Target, a DUF2653 domain-containing protein: METIKISEQELINALCIYIAEKRQVGPEEVLVELMYDDDYGFSAEVEVNGRQQILIQANLIEALRLLLDREYNVNPFAARLQLELDDEEGIYALAKFNNSDD

Starting minibinder: SNKTLEEIIELVKKGGESQLEEILEVLYNFAEENGIKYPRAEPYDVDDAYFQIESILMLILMVVAGEKLSYTIEEIYELKKEAMEKNKKNR

Backbone model:
């Protein structure tokens, strides 16, 4: 099993690109704050043009698959994606790829 | 009250720009019936309405098609893409 670690900053950048495409703005126009709470789990608050929206884990995973496709040039559907919270690393992701033997 | 996943997908495909808020309401209700939490917000323009529809549809597909009906993630992505493309063509 191969694992790609996606840092908190890389996840934030991925969300900027993901939202920028859906809202037809530049990525630099998107503000992102990653969050975790007991009721919703992993999420992000994004702001575009002074308007805020909450992204849930499914949106975060979709942004991560876009990142894998475009920046890592791997099959984004071959990955099992996990979001993690760490005191020092913040909110980051692991993309785990199955080997044929496993 | 007993809409199927197929009826939800067809609702999105057949809808047009004048129906986006109605579609959103149906999707929110379907998500809630399936135990899915999604922070509800009033769309502030057409592009926001499309974003919200696509986001909640994706979540519905992951939970209902993926977890309950054993669709692959690739099949889920294609279902979402097709539905959103057809909806946008009805503009």
């Amino acid at each position: 099993m191969e694992t790609i670690k996606i840092s908190e900053q890389e996840l934030i950048n991925a969300l900027c690109i993901y939202i920028a495409e859906k809202r037809q703005v530049g990525p630099e126009e998107v503000l992102v704050e990653l969050m975790y709470d007991d009721d919703y789990g992993f999420s992000a608050e994004v702001e575009v043009n002074g308007r805020q929206q909450i992204l849930i884990q499914a949106n975060l995973i979709e942004a991560l698959r876009l990142l894998l496709d475009r920046e890592y040039n791997v099959n984004p559907f071959a990955a099992r994606l996990q979001l993690e919270l760490d005191d020092e690393e913040g909110i980051y992701a692991l993309a785990k790829f199955n080997n044929s033997d496993d | 009250s007993n809409k199927t996943l197929e009826e939800i997908i067809e609702l999105v495909k057949k809808g047009g720009e004048s129906q986006l808020e109605e579609i959103l309401e149906v999707l929110y209700n379907f998500a809630e019936e399936n135990g899915i939490k999604y922070p509800r917000a009033e769309p502030y323009d057409v592009d926001d309405a499309y974003f919200q529809i696509e986001s909640i549809l994706m979540l519905i597909l992951m939970v209902v098609a993926g977890e309950k009906l054993s669709y692959t993630i690739e099949e889920i992505y294609e279902l979402k893409k097709e539905a959103m493309e057809k909806n946008k063509k009805n503009r």

All structures and binding effects described here are computational predictions, and none is an experimental measurement.

## Variant 1: Y44R/F51L

The double mutation Y44R/F51L is predicted to impair binding severely. In the parent sequence, loop residue Tyr44 rests against target Arg51, while Phe51 on helix 3 contacts target Ile19, Lys22, Gln53 and Leu55. The variant has no reliable bound model. Arginine may repel target Arg51, and leucine may cover less surface than the phenyl ring, but the two effects cannot be separated.

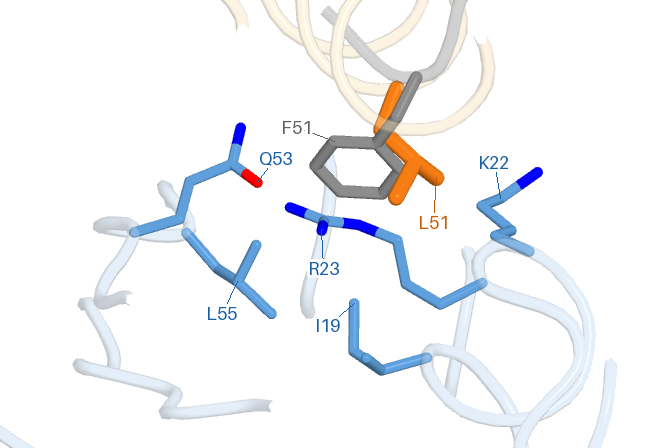
F51L overlaid on the parent pose, with the old side chain in gray, the new one in orange, and target Ile19, Lys22, Arg23, Gln53 and Leu55 in blue. Only one of the repeated predictions is pictured each time, with dashes for its possible hydrogen bonds; the text counts only contacts that most of the models share.

## Variant 2: D45Q

D45Q underperforms the parent sequence in silico. Binder Asp45 lies in a loop and only grazes target Arg51, yet with glutamine there the binder cannot be placed with confidence. Loss of charge attraction is possible, although so marginal a contact does not adequately explain the result.

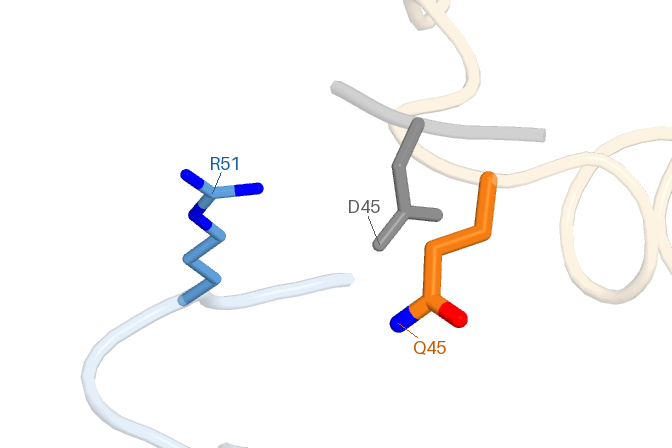
D45Q superimposed on the parent pose beside target Arg51.

## Variant 3: K37W/Y38W

K37W/Y38W is strongly disfavored by the calculation. In the parent loop, Lys37 lies against target Tyr40, and Tyr38 against target Ile56. No dependable complex emerges for the variant. Adjacent indole rings may be too bulky for this part of the interface, though either mutation could be chiefly responsible.

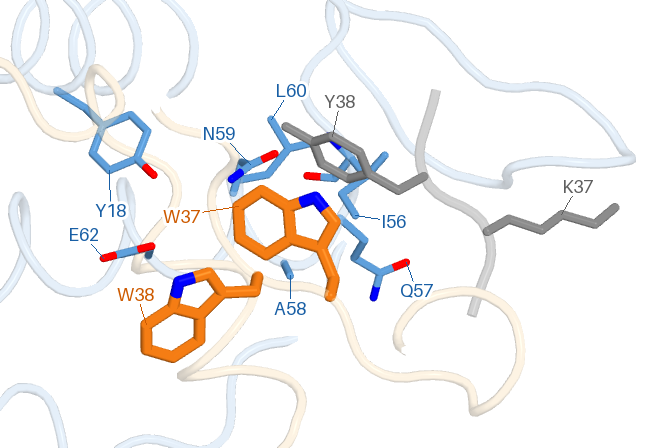
K37W/Y38W overlaid on the parent pose, with target residues including Tyr18, Ile56, Ala58, Asn59 and Glu62.

## Variant 4: Q52I

The mutation Q52I is expected to reduce affinity. Binder Gln52, on helix 3, has no persistent partner on the target, and the variant's binding mode is uncertain, so the contacts offer no explanation. A β-branched, nonpolar side chain may suit this helical position less well than glutamine does.

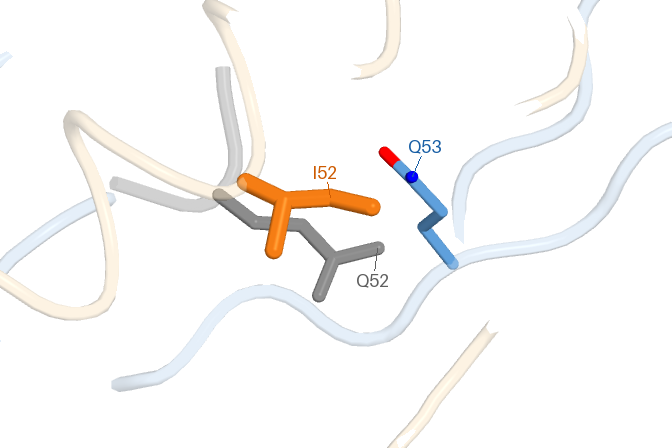
Q52I on the binder, shown with target Gln53.

## Variant 5: E74R

E74R is predicted to be deleterious. Glu74, on binder helix 4, lies against target Phe77 in the parent sequence, whereas the arginine variant lacks a well-defined pose. The mutation lengthens the side chain and reverses its charge, and either change could disturb the fit beside the aromatic ring.

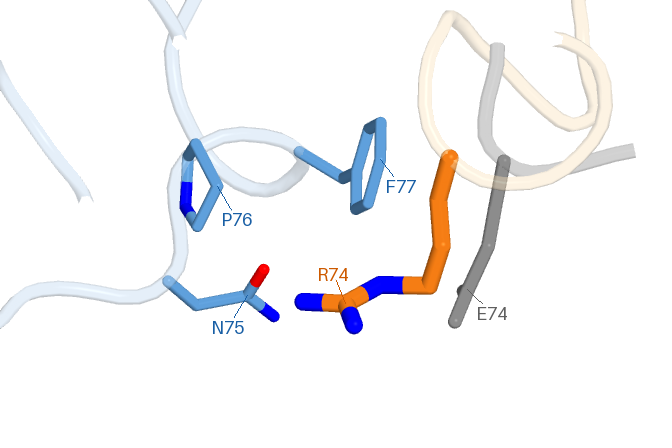
E74R placed on the parent pose, with target Asn75, Pro76 and Phe77.

## Variant 6: Y77R

The calculation disfavors Y77R. Tyr77 on binder helix 4 normally contacts target Glu62, Arg65 and Phe77, and its replacement leaves the complex unresolved. Although arginine could in principle pair with target Glu62, it removes an aromatic surface and brings positive charge toward target Arg65, which plausibly costs more.

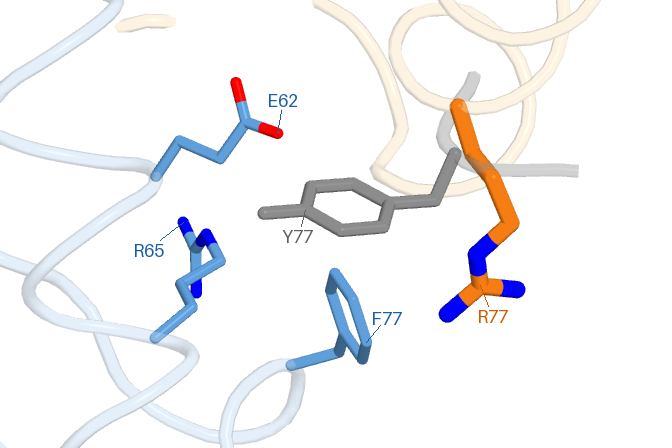
Y77R among target Glu62, Arg65 and Phe77.

## Variant 7: A41Q

A41Q is predicted to improve binding and is carried forward into the parent sequence. Ala41, in the binder loop, makes no lasting contact, but Gln41 lies against target Ile54 and hydrogen-bonds to its backbone. Elsewhere, binder Asp48 gains a hydrogen bond to target Gln53, and binder Ile73 meets target Arg65. Exposed backbone groups on a strand are good polar partners, so glutamine probably helps fasten the loop to this one.

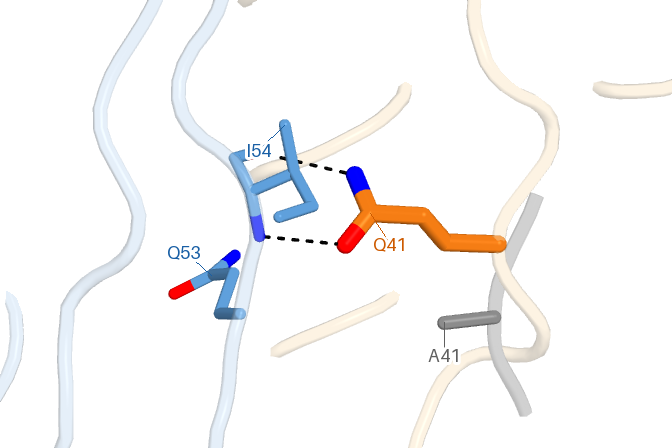
A41Q alongside target Gln53 and Ile54.

## Variant 8: E74W

Relative to the new parent sequence, E74W is expected to reduce affinity sharply. It replaces the glutamate that contacts target Phe77, and no trustworthy pose results. An aromatic neighbor might seem to invite ring stacking, but the indole may not fit the space available between helix 4 and the target.

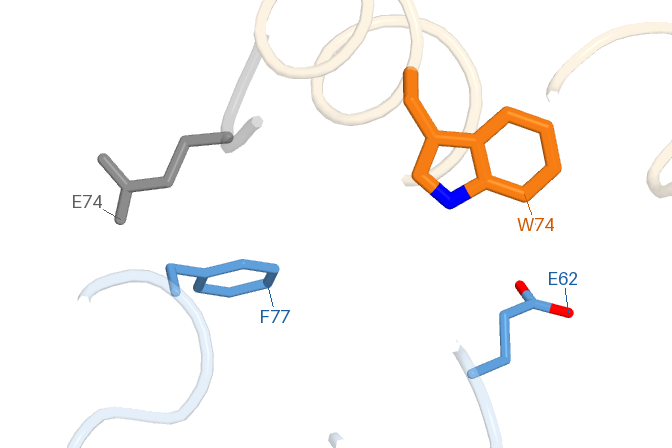
E74W superimposed on the parent pose, with target Glu62 and Phe77.

## Variant 9: E74I

E74I underperforms by a wide margin in silico. The glutamate beside target Phe77 is again removed, and the binder's placement is again uncertain. Since isoleucine is compact, bulk alone cannot account for the results at position 74. Basic, aromatic and aliphatic replacements all fare poorly, suggesting that the charge or shape of glutamate matters.

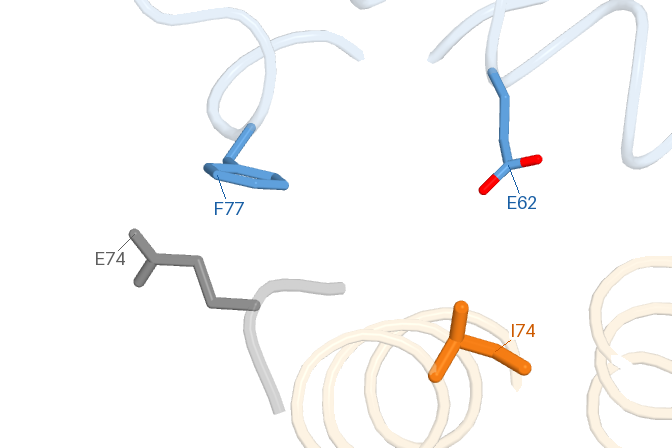
E74I overlaid on the parent pose, with target Glu62 and Phe77.

## Variant 10: P39A/D45N

P39A/D45N is predicted to be highly deleterious. In the current parent sequence, Pro39 contacts target Tyr40 and Ile56, and Asp45 forms a salt bridge with target Arg51. The variant yields no convincing complex. Alanine may loosen a loop that proline restrains, and asparagine lacks the charge for the salt bridge, but their shares in the outcome are unknown.

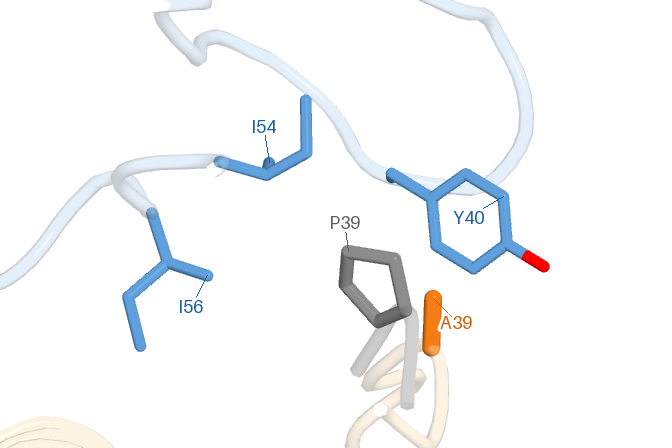
P39A with target Tyr40, Ile54 and Ile56.

## Variant 11: P39M/Y77V

The calculation heavily disfavors P39M/Y77V. The mutations affect separate patches, with binder Pro39 against target Tyr40 and Ile56, and binder Tyr77 against target Glu62, Arg65 and Phe77. No reliable pose remains. Both replacements are hydrophobic, which suggests that at least one site needs something more specific, such as the rigidity of proline or the broad ring of tyrosine.

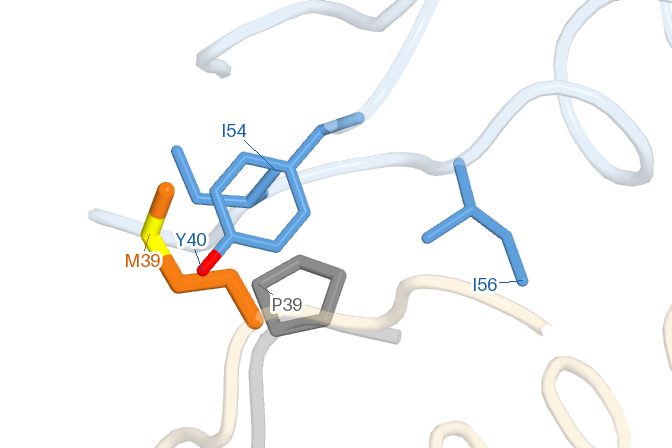
P39M near target Tyr40, Ile54 and Ile56.

## Variant 12: Y38I/A65P

Y38I/A65P outperforms the parent sequence in silico, and both mutations are retained. Whereas Tyr38 rests on target Ile56, Ile38 only brushes target Tyr40 and Ile56. Loop position 65 has no steady target contact as either residue. Binder Glu54 loses its close approach to the like-charged target Glu62, but the Asp48 salt bridge to target Arg23 and the Phe51 contact with target Ile19 also disappear. The contacts thus leave the gain largely unexplained. Proline may stiffen its loop, but neither mutation is tested alone.

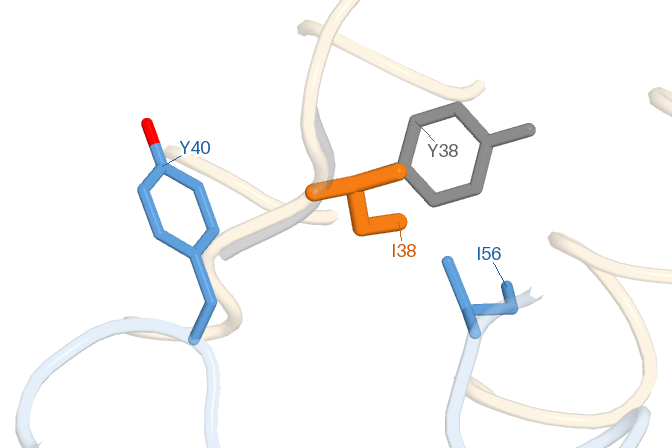
Y38I beside target Tyr40 and Ile56.

## Variant 13: Q41W

Q41W is predicted to impair binding. Like glutamine, Trp41 contacts target Ile54 and hydrogen-bonds to its backbone, and it also lies against target Gln53. Binder Asp48 meanwhile loses its hydrogen bond to that glutamine and regains its salt bridge with target Arg23. The indole may disturb the polar arrangement around target Gln53, offsetting its added packing.

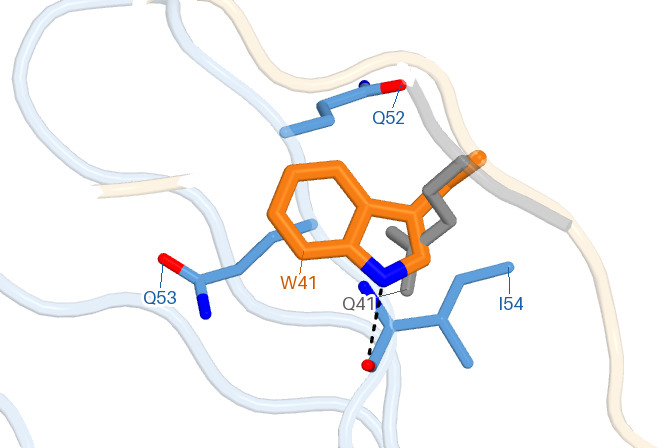
Q41W alongside target Gln52, Gln53 and Ile54.

## Variant 14: D45G

D45G is predicted to be neutral and is not carried forward. In this comparison, binder Asp45 has only a glancing contact with target Arg51, and glycine has no stable one. The carboxylate therefore appears dispensable in this background, which cautions against attributing the D45Q result simply to lost charge.

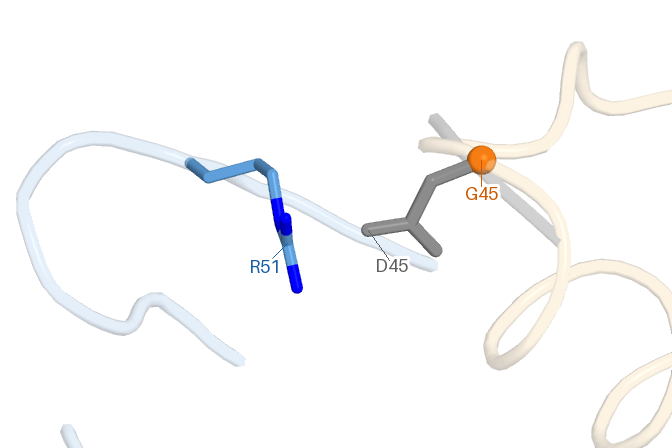
D45G shown with target Arg51.

## Variant 15: E54Q

E54Q is expected to leave affinity essentially unchanged, and the parent sequence is kept. Glu54 on binder helix 3 scarcely reaches target Lys22, and Gln54 has no consistent partner. Removing the charge presumably costs little because the interaction is already tenuous.

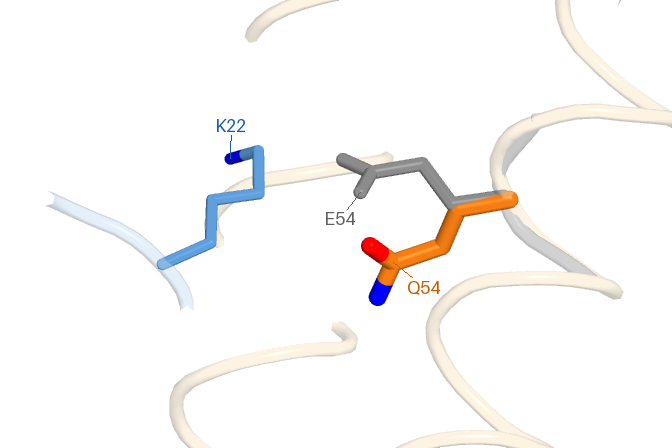
E54Q shown with target Lys22.

## Variant 16: Q41K

Q41K greatly underperforms the parent sequence in silico. Lysine gives up the packing and backbone hydrogen bond that Gln41 makes with target Ile54, bonding instead to the backbone of target Gln52. Binder Pro39 also loses contact with target Ile56, and binder Phe51 with target Tyr18. The shifted attachment seems to unsettle neighboring packing, implying that it matters where along the strand the bond forms.

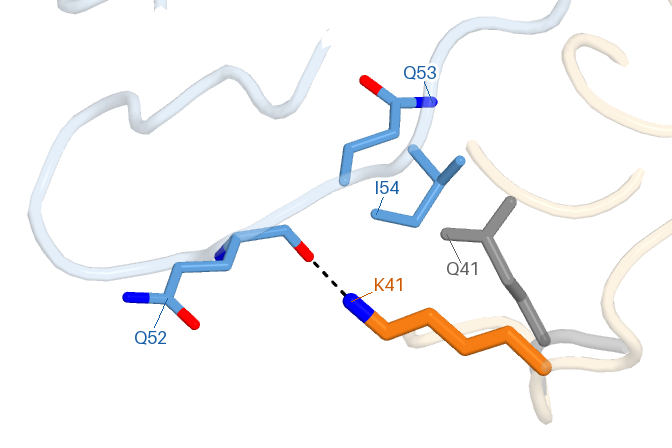
Q41K next to target Gln52, Gln53 and Ile54.

## Variant 17: I73P

I73P is expected to enhance affinity substantially and enters the parent sequence. By this stage, Ile73 on helix 4 has no sustained target contact, and Pro73 only skims target Arg65 and Phe77. Farther away, binder Phe51 recovers its contact with target Ile19 and binder Met58 meets target Ala58, although binder Glu54 again approaches target Glu62. Such light local contact hardly explains so large a gain. Proline is often accommodated near the start of a helix, and here it may set helix 4 in a way that also seats helix 3 better.

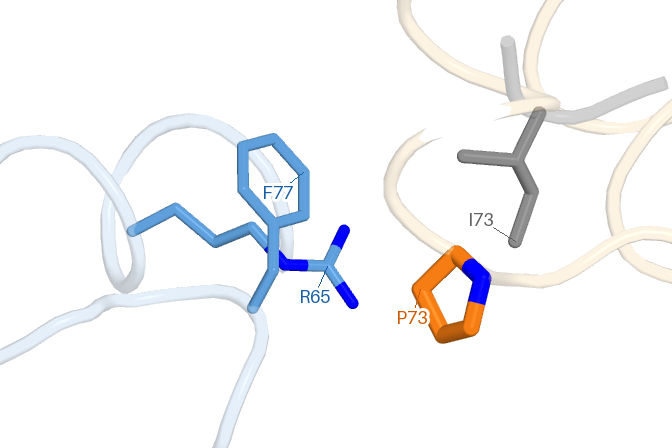
I73P with target Arg65 and Phe77, the previous binder superimposed on the new pose.

## Variant 18: D48F/E54D

D48F/E54D performs about as well as the parent sequence in silico and is not adopted. On helix 3, Phe48 exchanges the aspartate's salt bridge with target Arg23 and hydrogen bond to target Gln53 for packing against the latter. Asp54 loses the salt bridge that Glu54 now makes with target Lys22, yet stays near target Glu62. Binder Tyr44 switches its hydrogen bond from the backbone of target Gln52 to target Arg23, binder Phe51 gains contact with target Asn59, and binder Asp45 loses its salt bridge to target Arg51. These changes may roughly cancel.

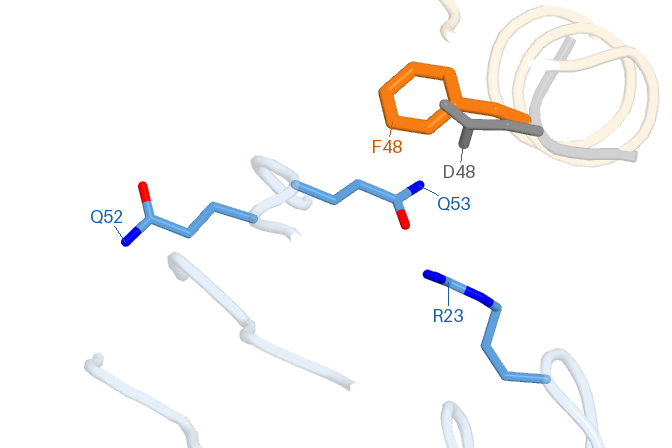
D48F with target Arg23, Gln52 and Gln53.

## Final design and interface preferences

The best design overall carries Y38I/A41Q/A65P/I73P. It far outperforms the starting minibinder in silico, and its interface is predicted with confidence.

Final sequence: SNKTLEEIIELVKKGGESQLEEILEVLYNFAEENGIKIPRQEPYDVDDAYFQIESILMLILMVVPGEKLSYTPEEIYELKKEAMEKNKKNR

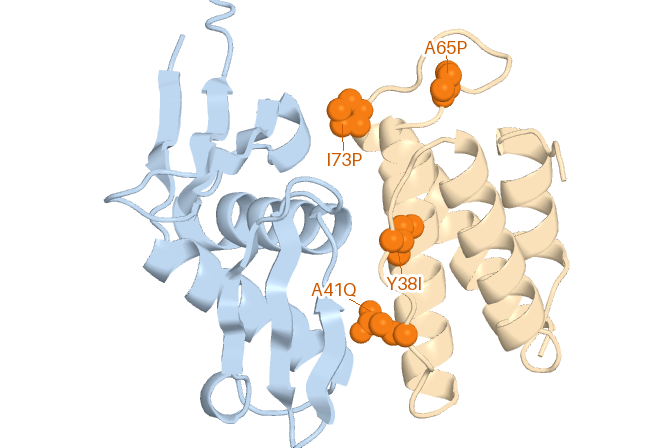
The complete final complex, with the target in pale blue, the binder in pale orange, and side chains that differ from the start as orange spheres.

The predictions favor a binder with a largely hydrophobic center on helix 3. Aromatic Phe51 sits among target Tyr18, Ile19, Lys22, Gln53 and Leu55, while binder Met58, Leu59 and Met62 gather around target Ala58 and binder Ser55 hydrogen-bonds to target Asn59. These last four positions are never varied, so their roles rest on the modelled structure alone.

In the binder loop, the calculations favor glutamine at position 41, bonded to the backbone of target Ile54, over alanine, tryptophan or lysine. They also support keeping rigid Pro39 against target Tyr40, Ile54 and Ile56, keeping Tyr44 against target Arg51, and avoiding paired tryptophans at positions 37 and 38, although this evidence, like that for Phe51, comes from double mutations. On helix 4, the preferred partners for target Phe77 are Glu74 and aromatic Tyr77. Arginine at either position is predicted to impair binding, as is tryptophan or isoleucine at 74.

The charge pairs made by binder Asp45, Asp48 and Glu54 appear more exchangeable, though glutamine at 45 is disfavored. Positions with little direct contact also matter, perhaps by shaping the binder: the predictions favor glutamine over isoleucine at 52, Ile38 together with Pro65, and especially proline at 73.